# Tuning a minibinder against a Bacteroidales HMA domain protein

The target is a Bacteroidales protein containing an HMA (heavy-metal-associated) domain. The site in question covers one helix and the neighbouring strand and loops, and the binder is an 80-residue helical miniprotein.

Target sequence: MKKYLLMACMLATAGNMIAKAPADTLTVTTLPQMHCQKCENKIKSNIRFVKGTKKIETSVDDQRVTIIYDGKKAKYEDYVAAFRKIGYEIKKK

Starting binder: SKLPGFTEKDMKDLAKDLRKVAKKGDLDGLLKVVKKYVHEPEVIAKAKQLVELAKDDDVPAEETAEDIINIILNAFDESS

The target helix presents K38, N41, S45, R48 and F49, the strand carries K54 and K55, and K73 sits in a loop. The binder faces them with helices 3 and 4. All structures and binding effects here are computed rather than measured. Each round makes a mutation in the best design so far and is compared with that design.

## Facing the target's strand and loop lysines

Round 1 is E63Y, on binder helix 4, where the glutamate lies against target K55 and forms a salt bridge with it. The change is predicted to hurt binding badly. The variant has no reliable placement on the target, so there are no new contacts to inspect. One possibility is that a rigid aromatic ring fits poorly where a flexible side chain meets the strand.

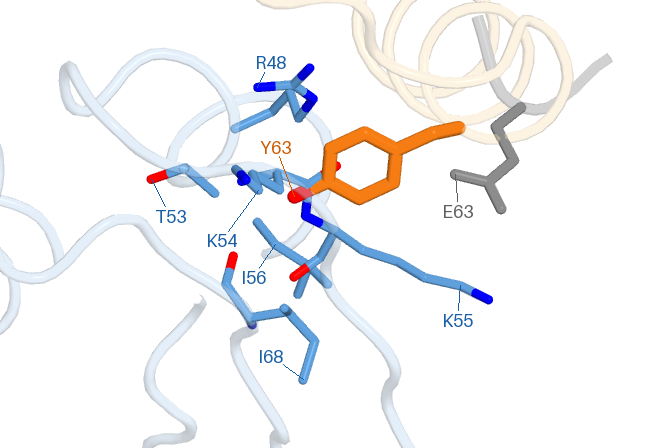
E63Y laid onto the earlier pose near target R48, K54 and K55, with the old side chain gray, the new one orange and target residues blue. Only one of the repeated predictions is pictured each time, with dashes for its possible hydrogen bonds; only those that persist from model to model count as bonds in the text.

Round 2 tries D57I on helix 3, replacing an aspartate that pairs with target K73. Our model estimates that it greatly diminishes binding, and again no convincing complex emerges. Isoleucine offers the lysine neither a charge nor a side-chain hydrogen bond, which is the likely problem. The starting design stays in place.

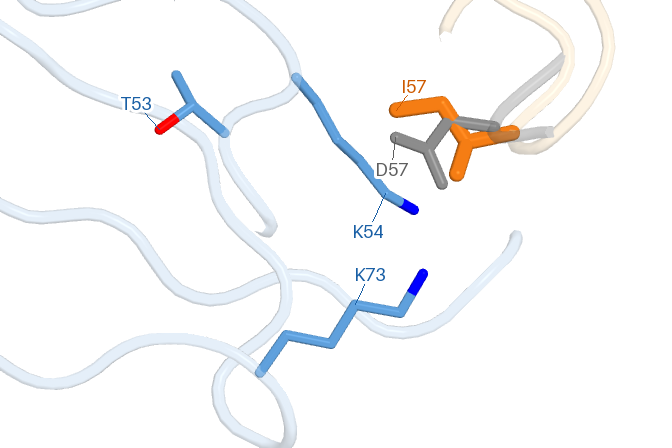
D57I laid onto the earlier pose, beside target T53, K54 and K73.

## Along the target helix

Round 3 makes N74V on helix 4, where the asparagine rests on target S45. On a quick pass, the prediction is that it helps binding. V74 touches both N41 and S45 of the target. Elsewhere, binder N70 gains a hydrogen bond to the target N41 backbone and binder V59 meets target K54, although binder D57 also comes near the like-charged target D70. Valine's compact, branched shape probably lets the helices settle together. N74V is carried forward.

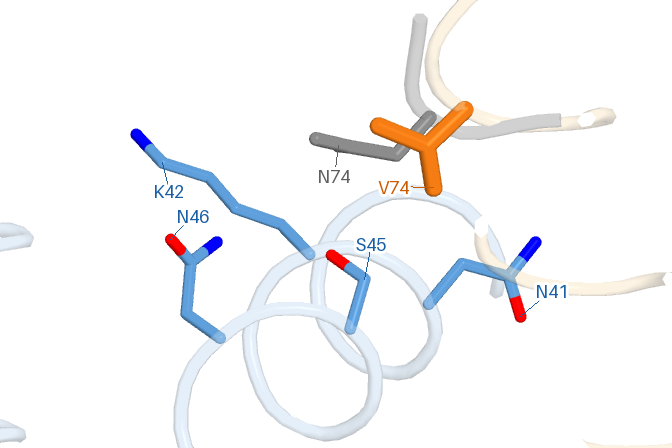
N74V with target N41, K42, S45 and N46.

Round 4, N70A, changes the helix 4 residue that now lies against target N41 and hydrogen bonds to its backbone. All told, the variant is predicted to bind far more weakly. Its position on the target is uncertain, but alanine cannot supply that side-chain hydrogen bond, so the binder may be losing a polar anchor.

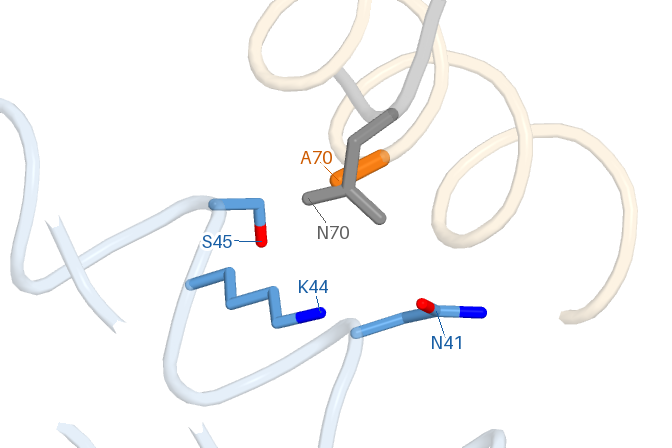
N70A with target N41, K44 and S45.

Round 5 introduces Q49F on helix 3. Binder Q49 leans on target F49, and the shared number is a coincidence. When Q49F is applied, contact with the target is expected to weaken sharply. No dependable bound arrangement is found. Two phenyl rings can pack well, but only with enough room and a suitable angle, which this position may lack.

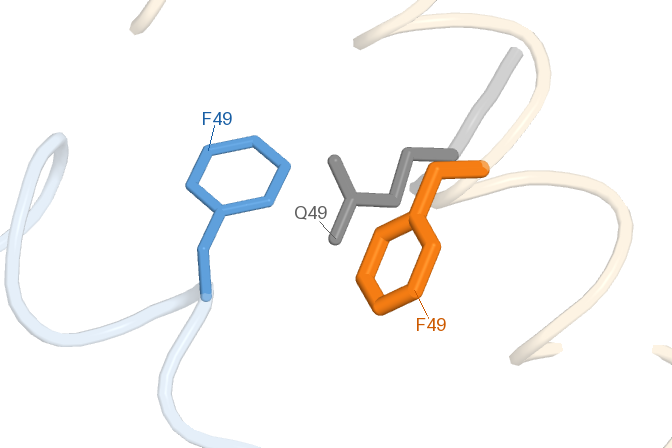
Binder Q49F beside target F49.

## The binder's loop and the first turns of helix 4

Round 6 is V59Y, in the loop between helices 3 and 4, where valine touches target K54. The modelled variant is much less able to bind. Y59 still touches K54 and adds a hydrogen bond to its backbone, and binder D57 moves away from target D70. However, binder E63 stops packing against target K55, and binder N70 loses its bond to the target N41 backbone. Making room for the ring apparently shifts the binder at a cost the local gains cannot repay.

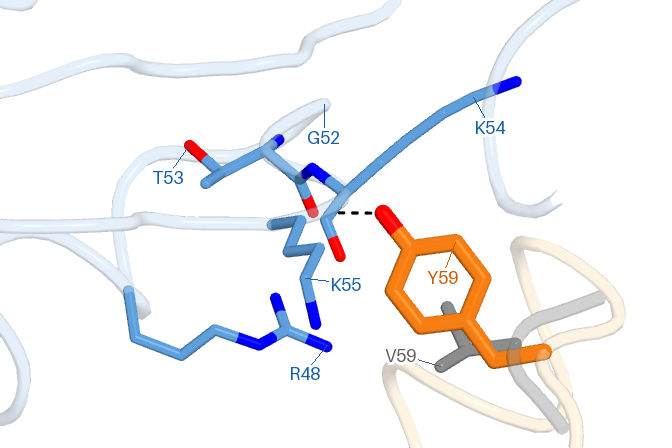
V59Y, with the old binder laid onto the new pose, near target R48, K54 and K55.

Round 7 tests D67Y on helix 4, where the aspartate sits against target R48 in a salt bridge. The change is predicted to hurt binding severely. Y67 still lies on R48, whose charge is now met by binder D57, drawn away from target D70. Binder V59 loses target K54, and binder E63 loses its salt bridge to target K55. Ring packing seems a poor substitute for the original charge pair.

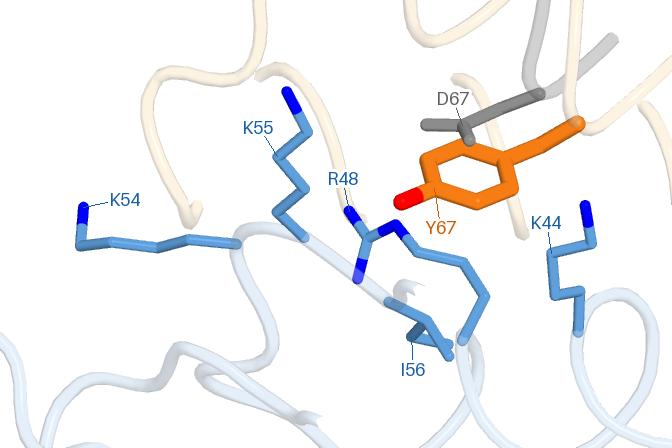
D67Y with target K44, R48, K54 and K55.

Round 8 makes I71H, one turn further along helix 4, where isoleucine contacts target S45 and F49. Our model estimates a large drop in binding and cannot place the variant with confidence. Histidine is flatter and more polar, so it probably makes a poor replacement for a hydrophobic side chain beside the target's phenyl ring.

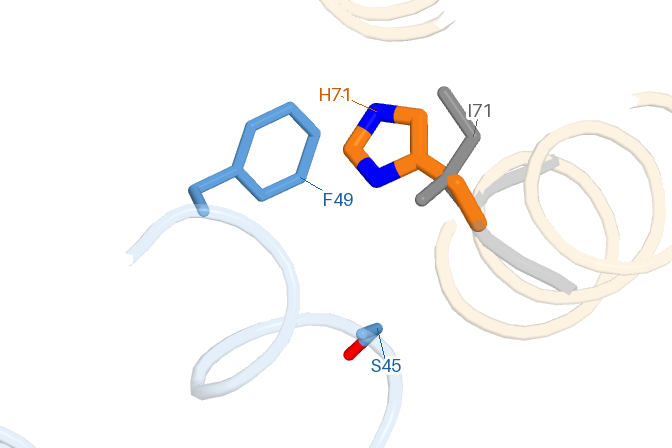
I71H laid onto the earlier pose, with target S45 and F49.

Round 9 is E63Q, returning to the glutamate that packs and pairs with target K55. At first pass, the computed result is that it helps binding. Q63 keeps the packing without the salt bridge, so that charge pair appears dispensable, and tyrosine's trouble in round 1 more likely comes from its shape. The contacts do not explain why the neutral amide does better. The best design so far becomes E63Q/N74V.

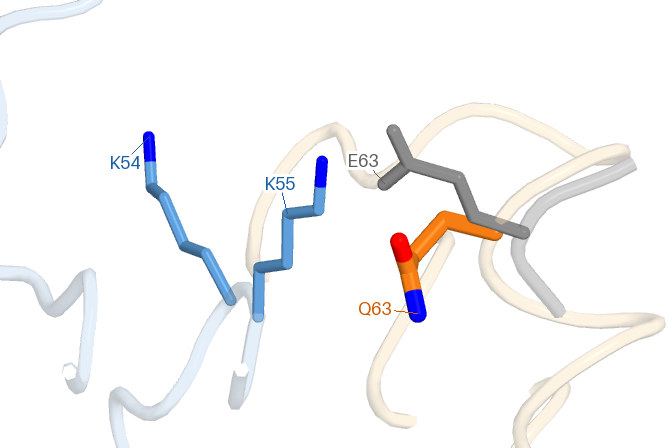
E63Q with target K54 and K55.

Round 10 tries D67W, replacing the helix 4 partner of target R48 with tryptophan. Overall, this variant is expected to bind much more weakly, and it settles into no trustworthy pose. Tryptophan can stack against arginine, but here the missing charge, the added bulk or both seem to outweigh that possibility.

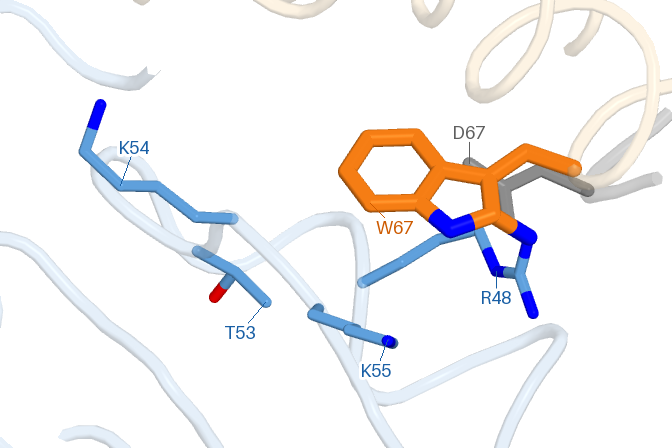
D67W with target R48, T53, K54 and K55.

Round 11 repeats D67Y, now with Q63 present and the aspartate still paired with target R48. With this mutation applied, predicted binding falls steeply. As before, Y67 lies against R48 and binder D57 takes over the salt bridge, while binder Q63 loses contact with target K55. The same result in two backgrounds suggests that R48 is better served by a small acid at binder position 67.

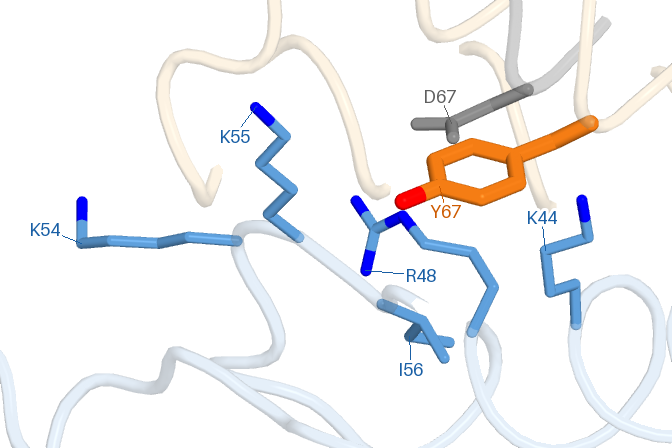
D67Y near target K44, R48, K55 and I56.

## Opposite ends of the interface

Round 12 is V74A, shortening the helix 4 side chain that contacts target N41 and S45. This is predicted to leave the binder far less able to bind. A74 only grazes S45, and binder N70 loses both its packing and its hydrogen bond with N41. A lone methyl group is probably too small to keep this end of the helix seated.

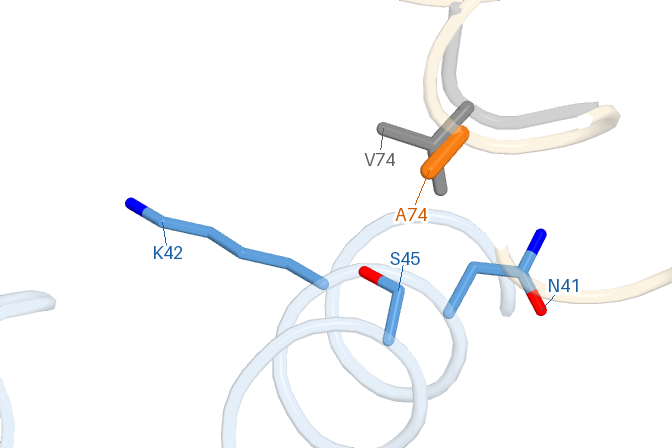
V74A with target N41, K42 and S45.

Round 13 makes V59L at the loop position that meets target K54. The change is computed to be roughly neutral for binding. L59 just brushes target R48 and K54. Binder Q63 gains a hydrogen bond to the K54 backbone, while the backbone of binder D56 loses one to target K73. These shifts may cancel, and the loop seems to accept leucine more readily than tyrosine. V59 stays.

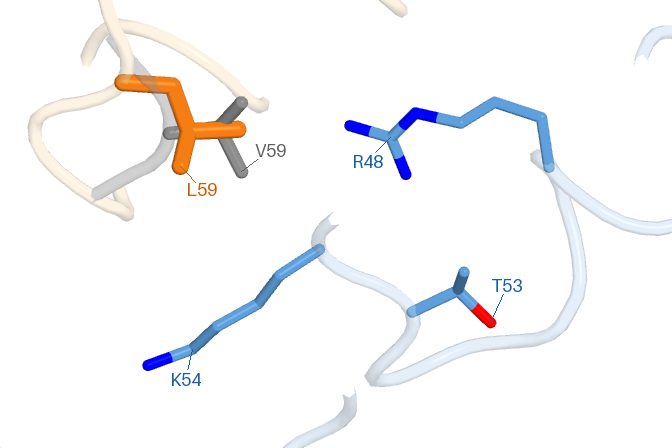
V59L with target R48, T53 and K54.

Round 14 tries V74F, enlarging the side chain that contacts target N41 and S45. Our model estimates that it strongly diminishes binding. F74 rests on target K42 and S45, and binder D77 reaches target K38. Binder N70 moves to target K44, giving up its packing and hydrogen bond with N41. Both alanine and phenylalanine break that link, which suggests that valine is the size that holds N70 in register.

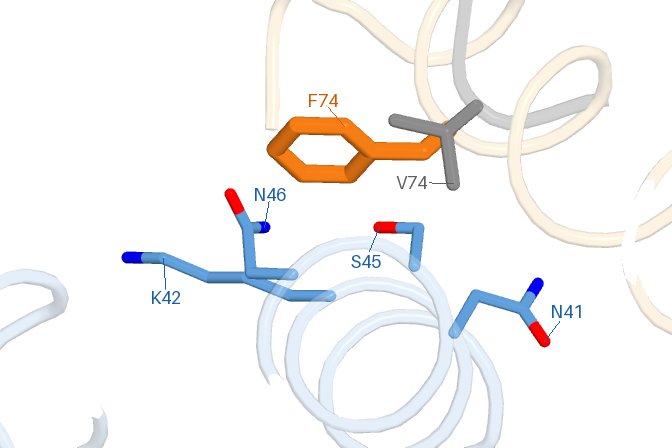
V74F with target N41, K42, S45 and N46.

## The face of helix 3

Round 15 is D57N, at the aspartate that lies against target G52 and forms a salt bridge with target K73. A quick read of the prediction says it hurts binding. N57 keeps the G52 contact and hydrogen bonds to K73, but the salt bridge is gone and binder L50 loses target R48. Because the two side chains are so similar in shape, the charge itself probably matters, which also fits D57I.

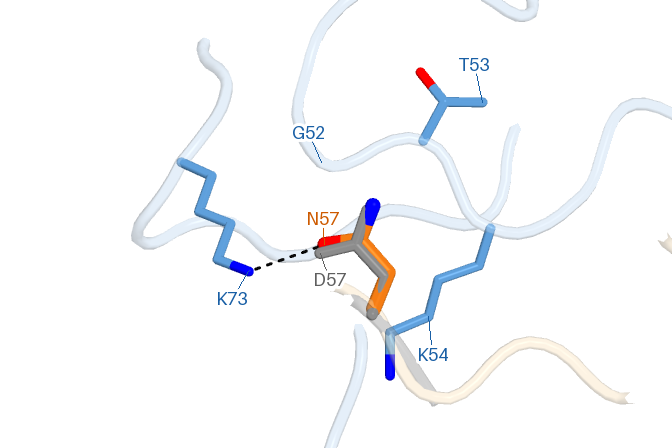
D57N with target G52, T53, K54 and K73.

Round 16 makes L50V, where leucine contacts target R48 and F49. All told, the variant is predicted to bind more strongly. V50 keeps both contacts, and binder D57 gains a backbone hydrogen bond with target K54. The shorter side chain may let helix 3 sit closer to the target. L50V is kept.

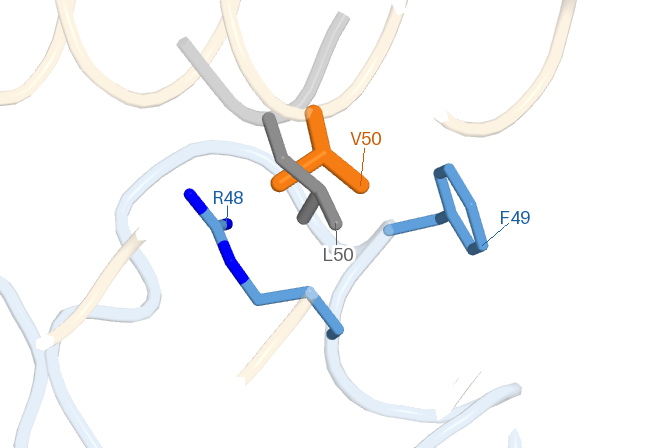
L50V with target R48 and F49.

## What this target wants from a binder

The best design overall is L50V/E63Q/N74V, which has a confidently modelled interface and is predicted to bind far better than the start.

Final binder: SKLPGFTEKDMKDLAKDLRKVAKKGDLDGLLKVVKKYVHEPEVIAKAKQVVELAKDDDVPAEQTAEDIINIILVAFDESS

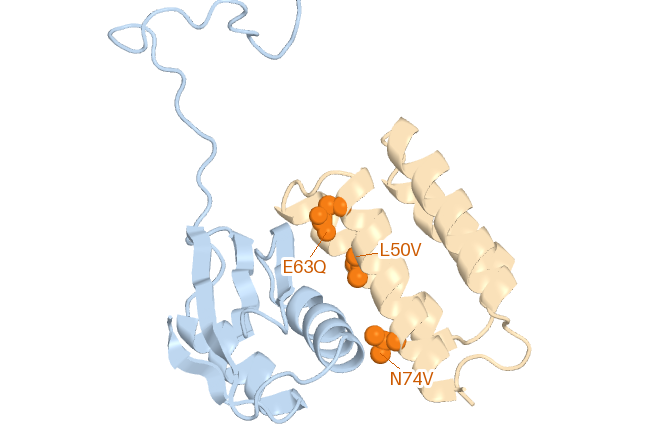
The whole final complex, with the target pale blue, the binder pale orange and the side chains changed by L50V/E63Q/N74V as orange spheres.

The predictions favor small acids at binder positions 57 and 67, paired with target K73 and R48. Not every target lysine needs an opposite charge, though. At binder position 63, near target K55, neutral glutamine ranks above glutamate, although it is not among the final complex's main contacts.

Around target F49, binder K46, Q49, V50, L53 and I71 supply the packing. Among the residues tried, the predictions prefer glutamine at 49, valine at 50 and isoleucine at 71. Near target N41 and S45, they favor binder N70, with its hydrogen bond to the target backbone, supported by a mid-sized V74. Either valine or leucine serves at loop position 59.

The mutations to avoid are those that put aromatic rings at binder positions 49, 59, 63, 67 or 74, histidine at 71, or alanine at 70 or 74, and those that remove the charge at 57. When a larger side chain adds a contact, check what the rest of the interface gives up, because predicted binding can still fall.